# Redesigning a small helical binder for the ParE toxin, one step at a time

The target is ParE, the toxin of an archaeal ParDE toxin-antitoxin system. The binder is a 64-residue minibinder made of three helices.

Target sequence, ParE: MLLNIMYEIRSIPLFDDVFSKIIPLNKQDDFKRRILKLSENPYAGKPLGYKYLREIKLDKFRVYYMVFDKEVIVLLITVSDKKTQKKTIDFIKQNTHLFKEIVKNINNKGVM

Starting binder sequence: MSAFKKLIDFYKKKFKKYGNKDRRKRADILLQLAFLYSMADDDEEYEKAKKLVKELEKEFKKEQ

The two are predicted to dock like this:
Amino acid sequence: MLLNIMYEIRSIPLFDDVFSKIIPLNKQDDFKRRILKLSENPYAGKPLGYKYLREIKLDKFRVYYMVFDKEVIVLLITVSDKKTQKKTIDFIKQNTHLFKEIVKNINNKGVM
Amino acid sequence: MSAFKKLIDFYKKKFKKYGNKDRRKRADILLQLAFLYSMADDDEEYEKAKKLVKELEKEFKKEQ
């Protein structure tokens, strides 16, 4: 590829609801803009045991996401603060199959 | 934290209202509750999270 591939940023209701609940309202637009940069650089985050499972740090918060190269999708999974970080990572790593199934359903509906 | 307790109560009510009416909404609510229960320090709530994951797995199998 001579040009950067732009990944579609997709979120699930889990991400949307936790983000809206724990991120201060006055920071939400800025954080959304910083998250959207993953579209051009999906592997910018720190790997969490698998290449496709990553986190980015936004101030004291962490956003967890998976990269799906075939579908050209970044799936936003959830958000944590420092206190809930370990349990959040454990939940995601124990249940990666659920998030893969979610992307399969998107792929069946998507033109990409 | 008390914020997650309010979310659990909200999704329990939402599940009662909509959980049998919309398969996608049911799956979304199951995942949300499973996550929130897994954040608890209580073994009983953690077991609830595991049961909800199994139910969600069944929902995905029905789609296939």
């Amino acid at each position: 590829m001579l040009l950067n591939i732009m990944y579609e940023i997709r979120s699930i209701p889990l991400f949307d609801d936790v983000f809206s609940k724990i991120i201060p309202l006055n920071k939400q637009d800025d954080f959304k803009r910083r998250i959207l940069k993953l579209s051009e650089n999906p592997y910018a985050g720190k790997p969490l045991g698998y290449k496709y499972l990553r986190e980015i740090k936004l101030d004291k918060f962490r956003v967890y996401y998976m990269v799906f190269d075939k579908e050209v999708i970044v799936l936003l999974i959830t958000v944590s603060d420092k206190k809930t970080q370990k349990k959040t990572i454990d939940f995601i790593k124990q249940n990666t199959h659920l998030f893969k199934e979610i992307v399969k359903n998107i792929n069946n509906k998507g033109v990409m | 934290m008390s914020a997650f307790k309010k979310l659990i109560d909200f999704y329990k009510k939402k599940f009662k209202k909509y959980g049998n009416k919309d398969r996608r909404k049911r799956a979304d609510i199951l995942l949300q509750l499973a996550f929130l229960y897994s954040m608890a320090d209580d073994d009983e709530e953690y077991e609830k999270a595991k049961k909800l994951v199994k139910e969600l797995e069944k929902e995905f199998k029905k789609e296939q």

Every structure here is modelled, and every change in binding is a computer model's estimate from those structures; nothing was measured.

In the starting model, the binder's second helix does most of the work. Leu31, Ala34, Phe35 and Ser38 pack against the target's Phe91, a large aromatic residue. Phe35 also reaches the target's Leu14, Thr78 and Thr88. Nearby, binder residues Tyr11 and Gln32 hydrogen-bond to the target's Asp17, while Met39, Ala40 and Asp41 gather around its Lys87. On the third helix, Val53, Leu56 and Phe60 cover the target's Leu98, and Glu57 hydrogen-bonds to its His97. The site is therefore a greasy center with charged residues around it.

Each step below tests one or more substitutions on the reference, meaning the best design so far.

## p.Leu7Ile and p.Leu52Phe

This pair is expected to hurt, so the reference stays as it was. Leu7, on the first helix, packs on the target's Lys21, and Ile7 loses that contact. Residue 52 touches nothing on the target before or after. The binder also shifts: Tyr11 lets go of Asp17, while Arg23 forms a salt bridge with the target's Glu101. With contacts both gained and lost, the model gives no clear reason for the result.

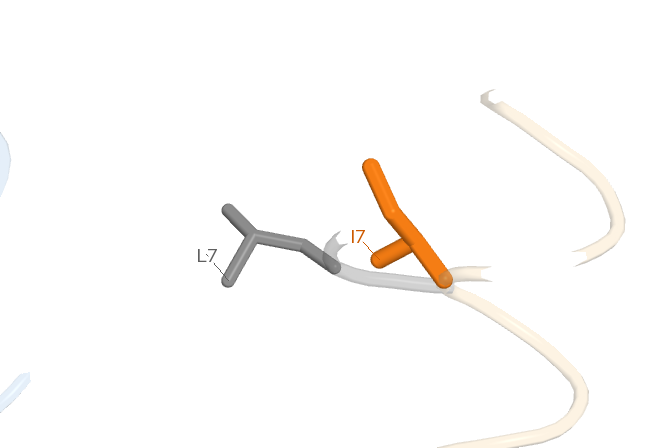
p.Leu7Ile, with the old side chain in gray and the new one in orange; the target is blue where shown, but none of its residues is close enough to be drawn. Throughout, dashed lines are the polar contacts of just the one model drawn; the text goes by what most predictions agree on, which may be fewer bonds.

## p.Ala3Glu and p.Ala40Leu

A large predicted loss follows, and neither substitution is kept. Glu3 only grazes the target's Lys21 and Ile22. At position 40, in a loop, the alanine's backbone hydrogen bond to Lys87 disappears. The binder moves as well, and Leu31 comes away from the target's Phe91 and Phe99. Losing that greasy contact probably matters, though the two substitutions can't be judged separately.

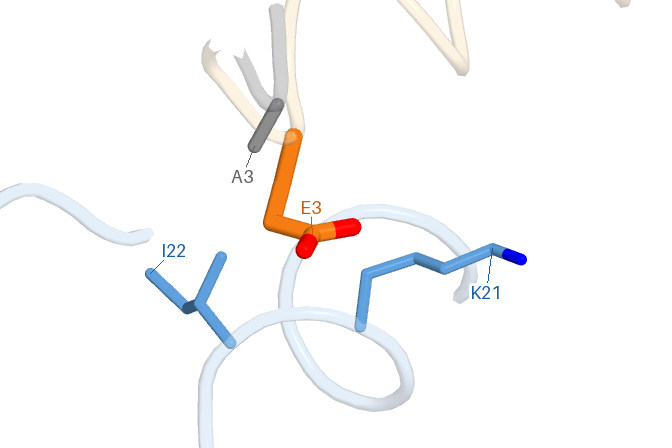
p.Ala3Glu beside the target's Lys21 and Ile22.

## p.Tyr11Leu and p.Leu31Phe

The model expects this pair to hurt badly, and the reference is unchanged. Tyr11 had packed on and hydrogen-bonded to the target's Asp17; Leu31 had packed on Phe91 and Phe99. No reliable placement emerges for the new version, so there are no new contacts to compare. One likely factor is that a leucine side chain cannot hydrogen-bond to Asp17.

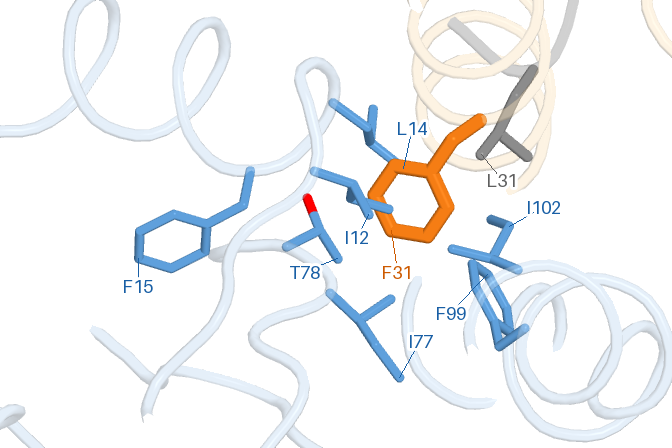
p.Leu31Phe near the target's Ile12, Leu14, Phe15, Ile77, Thr78, Phe99 and Ile102.

## p.Asp28Glu, p.Ala34Ser and p.Phe35Tyr

Together these bring a predicted gain, and all three are carried forward. Glu28 keeps the contact with the target's Pro13 and adds Ile102. Ser34 still packs on Phe91. Tyr35 holds on to Leu14 and Phe91, trading Thr78 and Thr88 for Val18. The pose shifts, costing Tyr11 its hydrogen bond to Asp17 but pairing Arg23 with Glu101. That pairing of opposite charges may help, but the three substitutions share the credit.

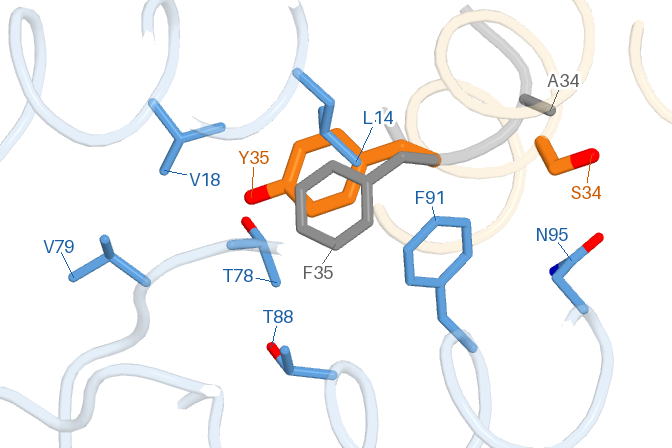
p.Ala34Ser and p.Phe35Tyr, with the target's Leu14, Val18, Thr78, Val79, Thr88, Phe91 and Asn95.

## p.Tyr11Arg, p.Ala27Val and p.Leu30Glu

Binding is predicted to fall sharply, so none of the three is kept. In the reference, Tyr11 now only brushes Asp17, Ala27 packs on the target's Glu101 and Ile102, and Leu30 packs on Leu98. The changed design has no trustworthy pose. A plausible contributor is Glu30, which puts a charge where a greasy side chain had met a greasy neighbor.

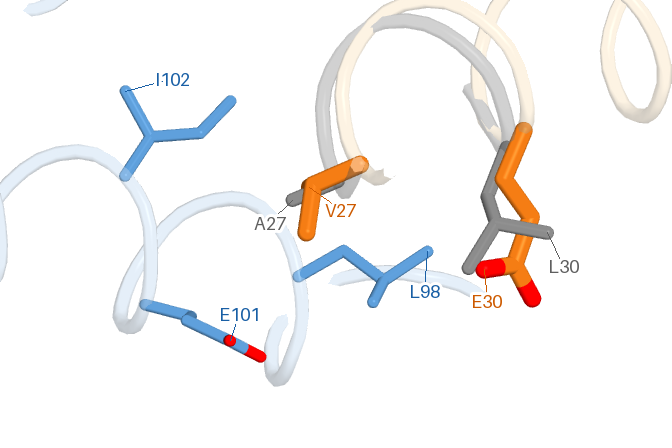
p.Ala27Val and p.Leu30Glu near the target's Leu98, Glu101 and Ile102.

## p.Arg24Asp, p.Ala27Tyr and p.Glu28Tyr

Here too the expected harm is large, and the reference stands. Arg24 packs on the target's Ile102 but sits near Arg10, a like charge. Ala27 and Glu28 also touch Ile102. Asp24 would remove the clash of charges, yet the model finds no dependable pose for the trio. The bulk of Tyr27, in place of a small alanine, may be part of the problem.

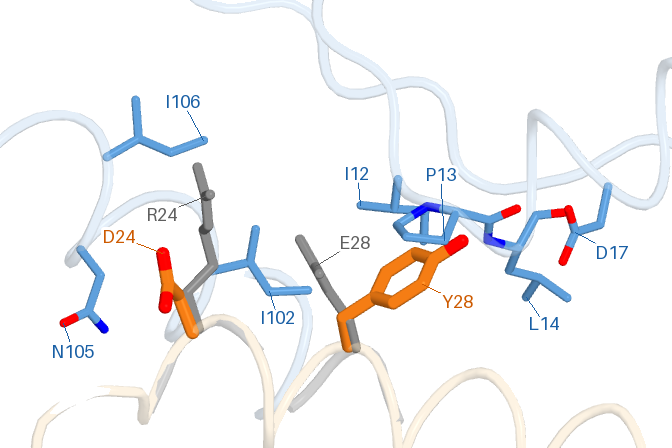
p.Arg24Asp and p.Glu28Tyr among the target's Ile12, Pro13, Leu14, Asp17, Ile102, Asn105 and Ile106.

## p.Lys25Glu and p.Leu31Ala

This step is a predicted improvement, and both substitutions join the reference. Residue 25 makes no steady contact with either side chain. Leu31 had packed on the target's Phe91, Asn95, Leu98 and Phe99; Ala31 touches that area only lightly. Around it, Arg23 now packs on Asn105, Ser34 hydrogen-bonds to Asn95, and the Gln32 side chain hydrogen-bonds to the backbone of Leu14. Perhaps the smaller residue lets its neighbors settle closer.

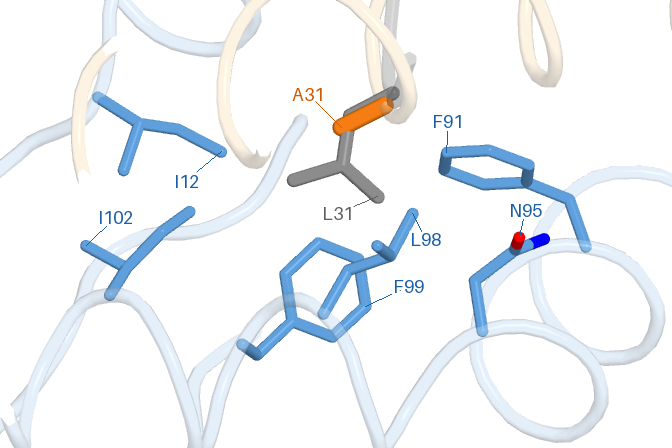
p.Leu31Ala near the target's Ile12, Phe91, Asn95, Leu98, Phe99 and Ile102.

## p.Met39Asp

On its own, this substitution is expected to hurt, and Met39 stays. The methionine packs on the target's Lys87 and Thr88 at the end of the second helix. Asp39 gains a salt bridge with Lys87, and the backbone of Ser38 hydrogen-bonds to the same lysine. In exchange, Ser34 loses Asn95 and Ser38 loses Phe91. The new charge pair apparently doesn't repay those losses.

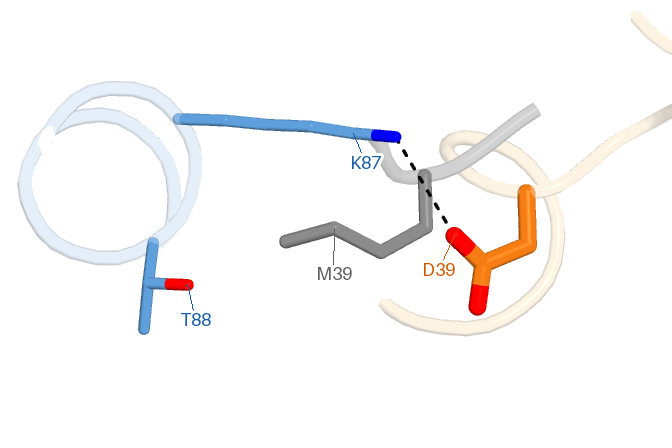
p.Met39Asp beside the target's Lys87 and Thr88.

## p.Ser34Val and p.Asp41Leu

The pair carries a large predicted penalty and is dropped. Val34 still packs on the target's Phe91 and Asn95, but it cannot keep serine's hydrogen bond to Asn95. In the loop, Leu41 gives up a faint contact with Lys87. Ser38 also comes off Phe91, while Arg24 gains Asn105. These changes look too modest to account for so large a drop.

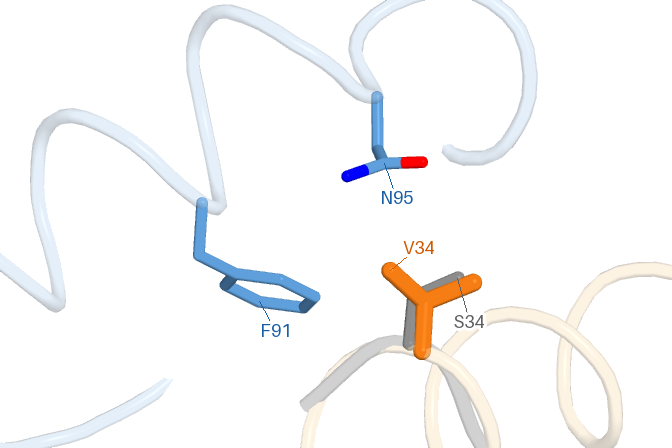
p.Ser34Val beside the target's Phe91 and Asn95.

## p.Gln32Tyr and p.Lys58Glu

Essentially no change is predicted, and the reference is kept. Gln32 hydrogen-bonds to the target's Asp17 and to the backbone of Leu14. Tyr32 retains the bond to Asp17 and packs on both residues, but loses the one to the backbone. Residue 58 has no steady contact either way. Tyrosine's larger surface may offset the missing hydrogen bond.

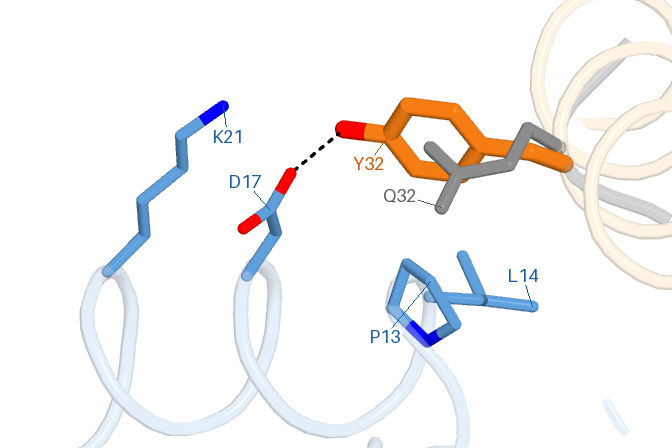
p.Gln32Tyr near the target's Pro13, Leu14, Asp17 and Lys21.

## p.Glu28Ala, p.Glu57Arg and p.Phe60Tyr

The model predicts a severe loss, and all three are set aside. Ala28 keeps Pro13 but no longer reaches the target's Ile102, as expected of a shorter side chain. Arg57 swaps a hydrogen bond to His97 for one to Asn95. Tyr60 barely meets Glu101, where Phe60 had packed. Arg23 and Ser34 also lose their contacts with Asn105 and Asn95, respectively. The damage can't be assigned to one substitution.

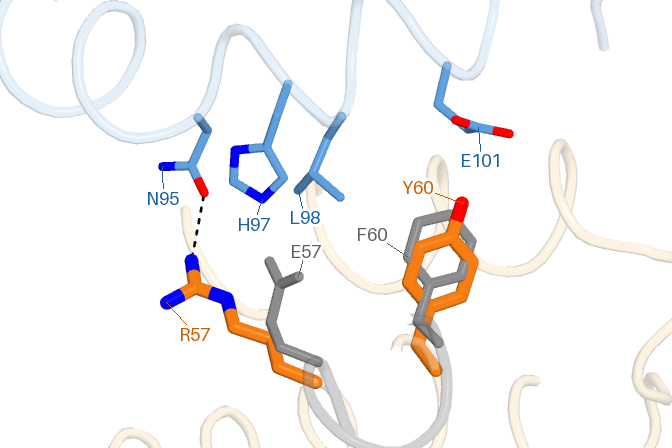
p.Glu57Arg and p.Phe60Tyr near the target's Asn95, His97, Leu98 and Glu101.

## p.Glu28Met, p.Gln32Glu and p.Met39Ser

As a set, these are expected to hurt, leaving the reference in place. Met28 packs on the same Pro13 and Ile102 as Glu28 did. Glu32 keeps its link to the backbone of Leu14, but now sits near Asp17 as a like charge instead of hydrogen-bonding to it. Ser39 hardly touches Lys87. The repulsion at Asp17 is a reasonable suspect, though not an isolated one.

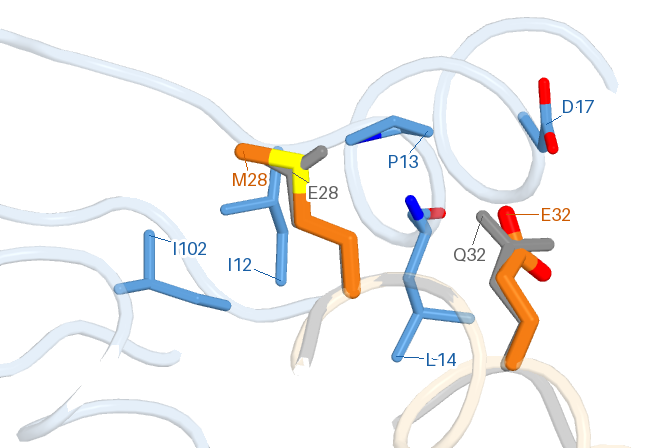
p.Glu28Met and p.Gln32Glu near the target's Ile12, Pro13, Leu14, Asp17 and Ile102.

## p.Leu30Ile and p.Gln32Tyr

The prediction barely moves, so the reference remains. Ile30 packs on the target's Leu98 just as Leu30 did, which fits two greasy side chains of similar size. Tyr32 again keeps Asp17 and Leu14 in contact while giving up the hydrogen bond to the backbone of Leu14. Glu28 picks up Ile12.

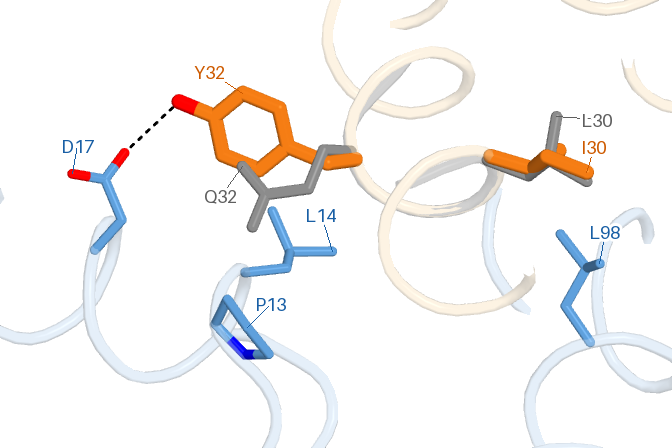
p.Leu30Ile and p.Gln32Tyr near the target's Pro13, Leu14, Asp17 and Leu98.

## p.Leu30Phe, p.Ala31Tyr and p.Ser38Phe

A steep predicted loss rules this trio out. In the reference, Leu30 packs on the target's Leu98, Ala31 lightly touches the greasy center, and Ser38 packs on Phe91. The model offers no credible pose with the replacements. All three are larger than what they replace, so crowding is a fair guess, but which one is to blame stays open.

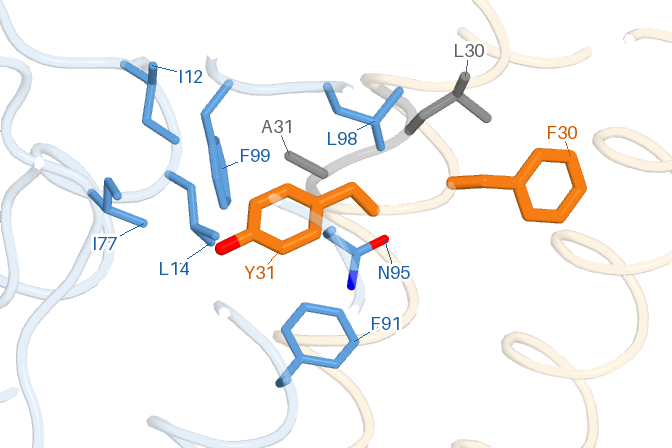
p.Leu30Phe and p.Ala31Tyr near the target's Ile12, Leu14, Ile77, Phe91, Asn95, Leu98 and Phe99.

## p.Arg23Glu

This single substitution is expected to hurt a great deal, and Arg23 is retained. The arginine forms a salt bridge with the target's Glu101 and packs on Asn105. Glu23 instead places a negative charge near a negative charge. On the third helix, Glu57 loses His97 and Phe60 loses Glu101. Repulsion between the two glutamates is the likely cause.

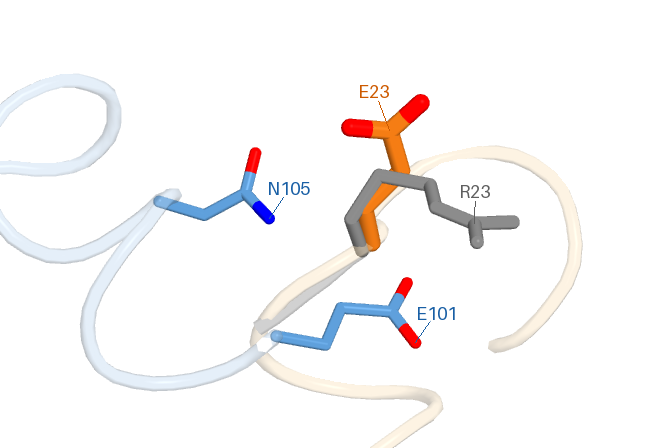
p.Arg23Glu beside the target's Glu101 and Asn105.

## p.Ala27Leu

Again one substitution brings a large predicted loss, and Ala27 stays. The alanine sits on the second helix against the target's Glu101 and Ile102. With leucine there, the model no longer gives a confident placement. Since leucine is greasy too, its extra size is the more likely trouble.

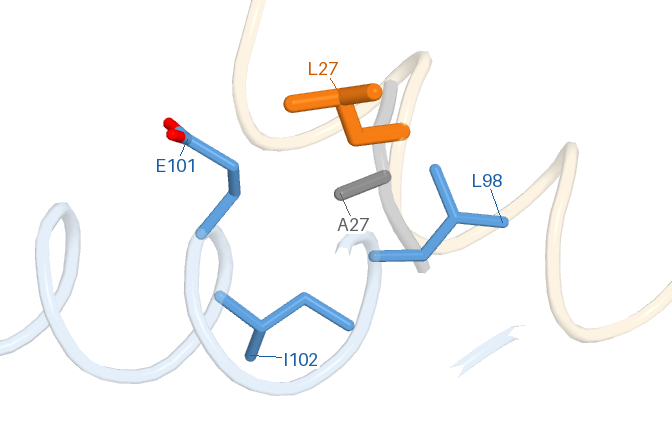
p.Ala27Leu near the target's Leu98, Glu101 and Ile102.

## p.Ser34Ala

Little difference is predicted, and the reference keeps its serine. Ala34 still packs on the target's Phe91 but cannot make serine's hydrogen bond to Asn95. Gln32 also loses its bond to the backbone of Leu14. The packing on Phe91 may matter more here than either hydrogen bond.

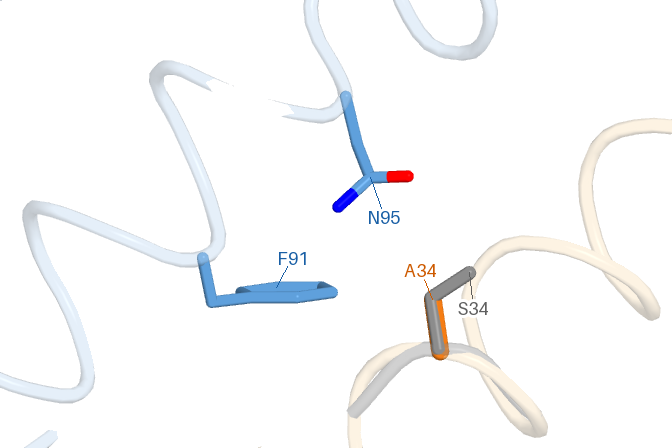
p.Ser34Ala beside the target's Phe91 and Asn95.

## p.Gln32Tyr

Alone, this substitution leaves predicted binding about level, and Gln32 is kept. Tyr32 packs on the target's Pro13, Leu14 and Asp17 and still hydrogen-bonds to Asp17, though not to the backbone of Leu14. Glu28 gains Ile12. As before, added packing may balance the lost bond.

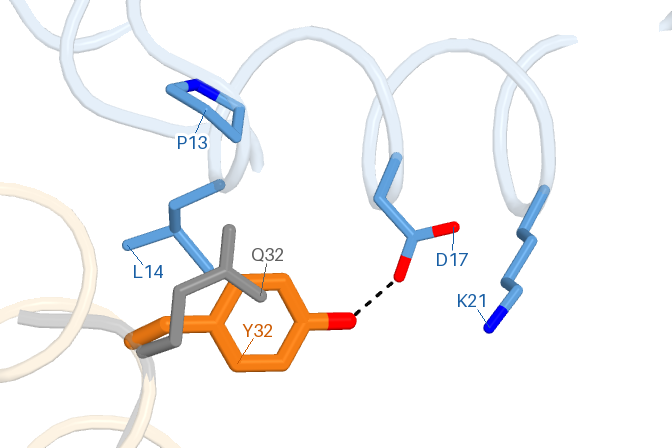
p.Gln32Tyr, tested alone, near the target's Pro13, Leu14, Asp17 and Lys21.

## p.Glu57Ile

A predicted gain makes this the new reference, with Ile57 carried forward. Glu57 had hydrogen-bonded to the target's His97 from the third helix; Ile57 only skims that residue. The contacts lose something and show nothing in return, so they do not explain the improvement.

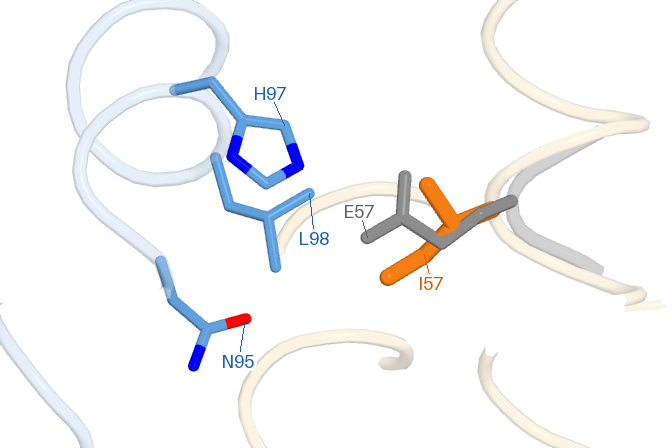
p.Glu57Ile near the target's Asn95, His97 and Leu98.

## The final design

The last reference is the best design overall, with a large predicted gain over the start. It combines p.Lys25Glu, p.Asp28Glu, p.Leu31Ala, p.Ala34Ser, p.Phe35Tyr and p.Glu57Ile.

Final binder sequence: MSAFKKLIDFYKKKFKKYGNKDRRERAEILAQLSYLYSMADDDEEYEKAKKLVKELIKEFKKEQ

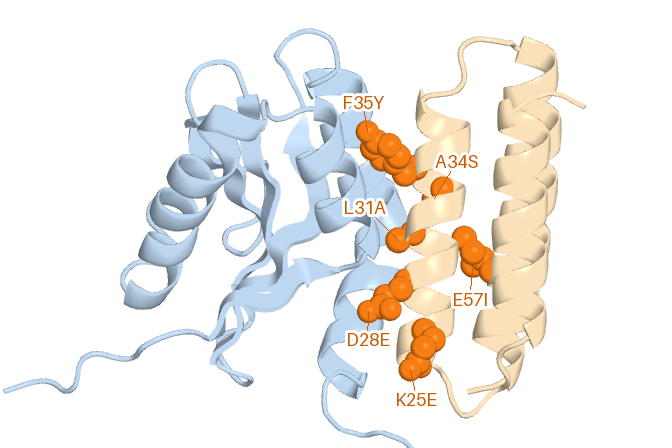
The whole final complex, with the target in pale blue, the binder in pale orange and the side chains that differ from the start as orange spheres.

## What this target wants from a binder

The predictions favor a second helix that carries most of the interface. Position 23 calls for a positive side chain facing the target's Glu101; reversing that charge is costly. Position 27 wants something small: leucine alone is predicted to do great harm, and valine and tyrosine appear only in sets that fail.

Position 30 suits a medium-sized greasy residue against Leu98, with leucine and isoleucine about equal. Alanine at 31 belongs to a set that gains, while larger aromatics there appear only in sets that lose. Position 32 should stay neutral and able to hydrogen-bond to Asp17; glutamine and tyrosine do equally well, and glutamate is doubtful. At 34, serine and alanine both serve against Phe91, whereas valine comes with an unexplained loss.

Tyr35 covers Leu14, Val18 and Phe91, though its benefit was never separated from its partners'. Met39 is preferred to aspartate beside Lys87 and Thr88, even though aspartate forms a salt bridge. On the third helix, Phe60 packs on Leu98 and Glu101, and isoleucine is favored over glutamate at 57 for reasons the contacts leave unclear.

Above all, the predictions advise against placing negative charge near Glu101 or, less certainly, Asp17, and against adding bulk where the second helix lies close to the target.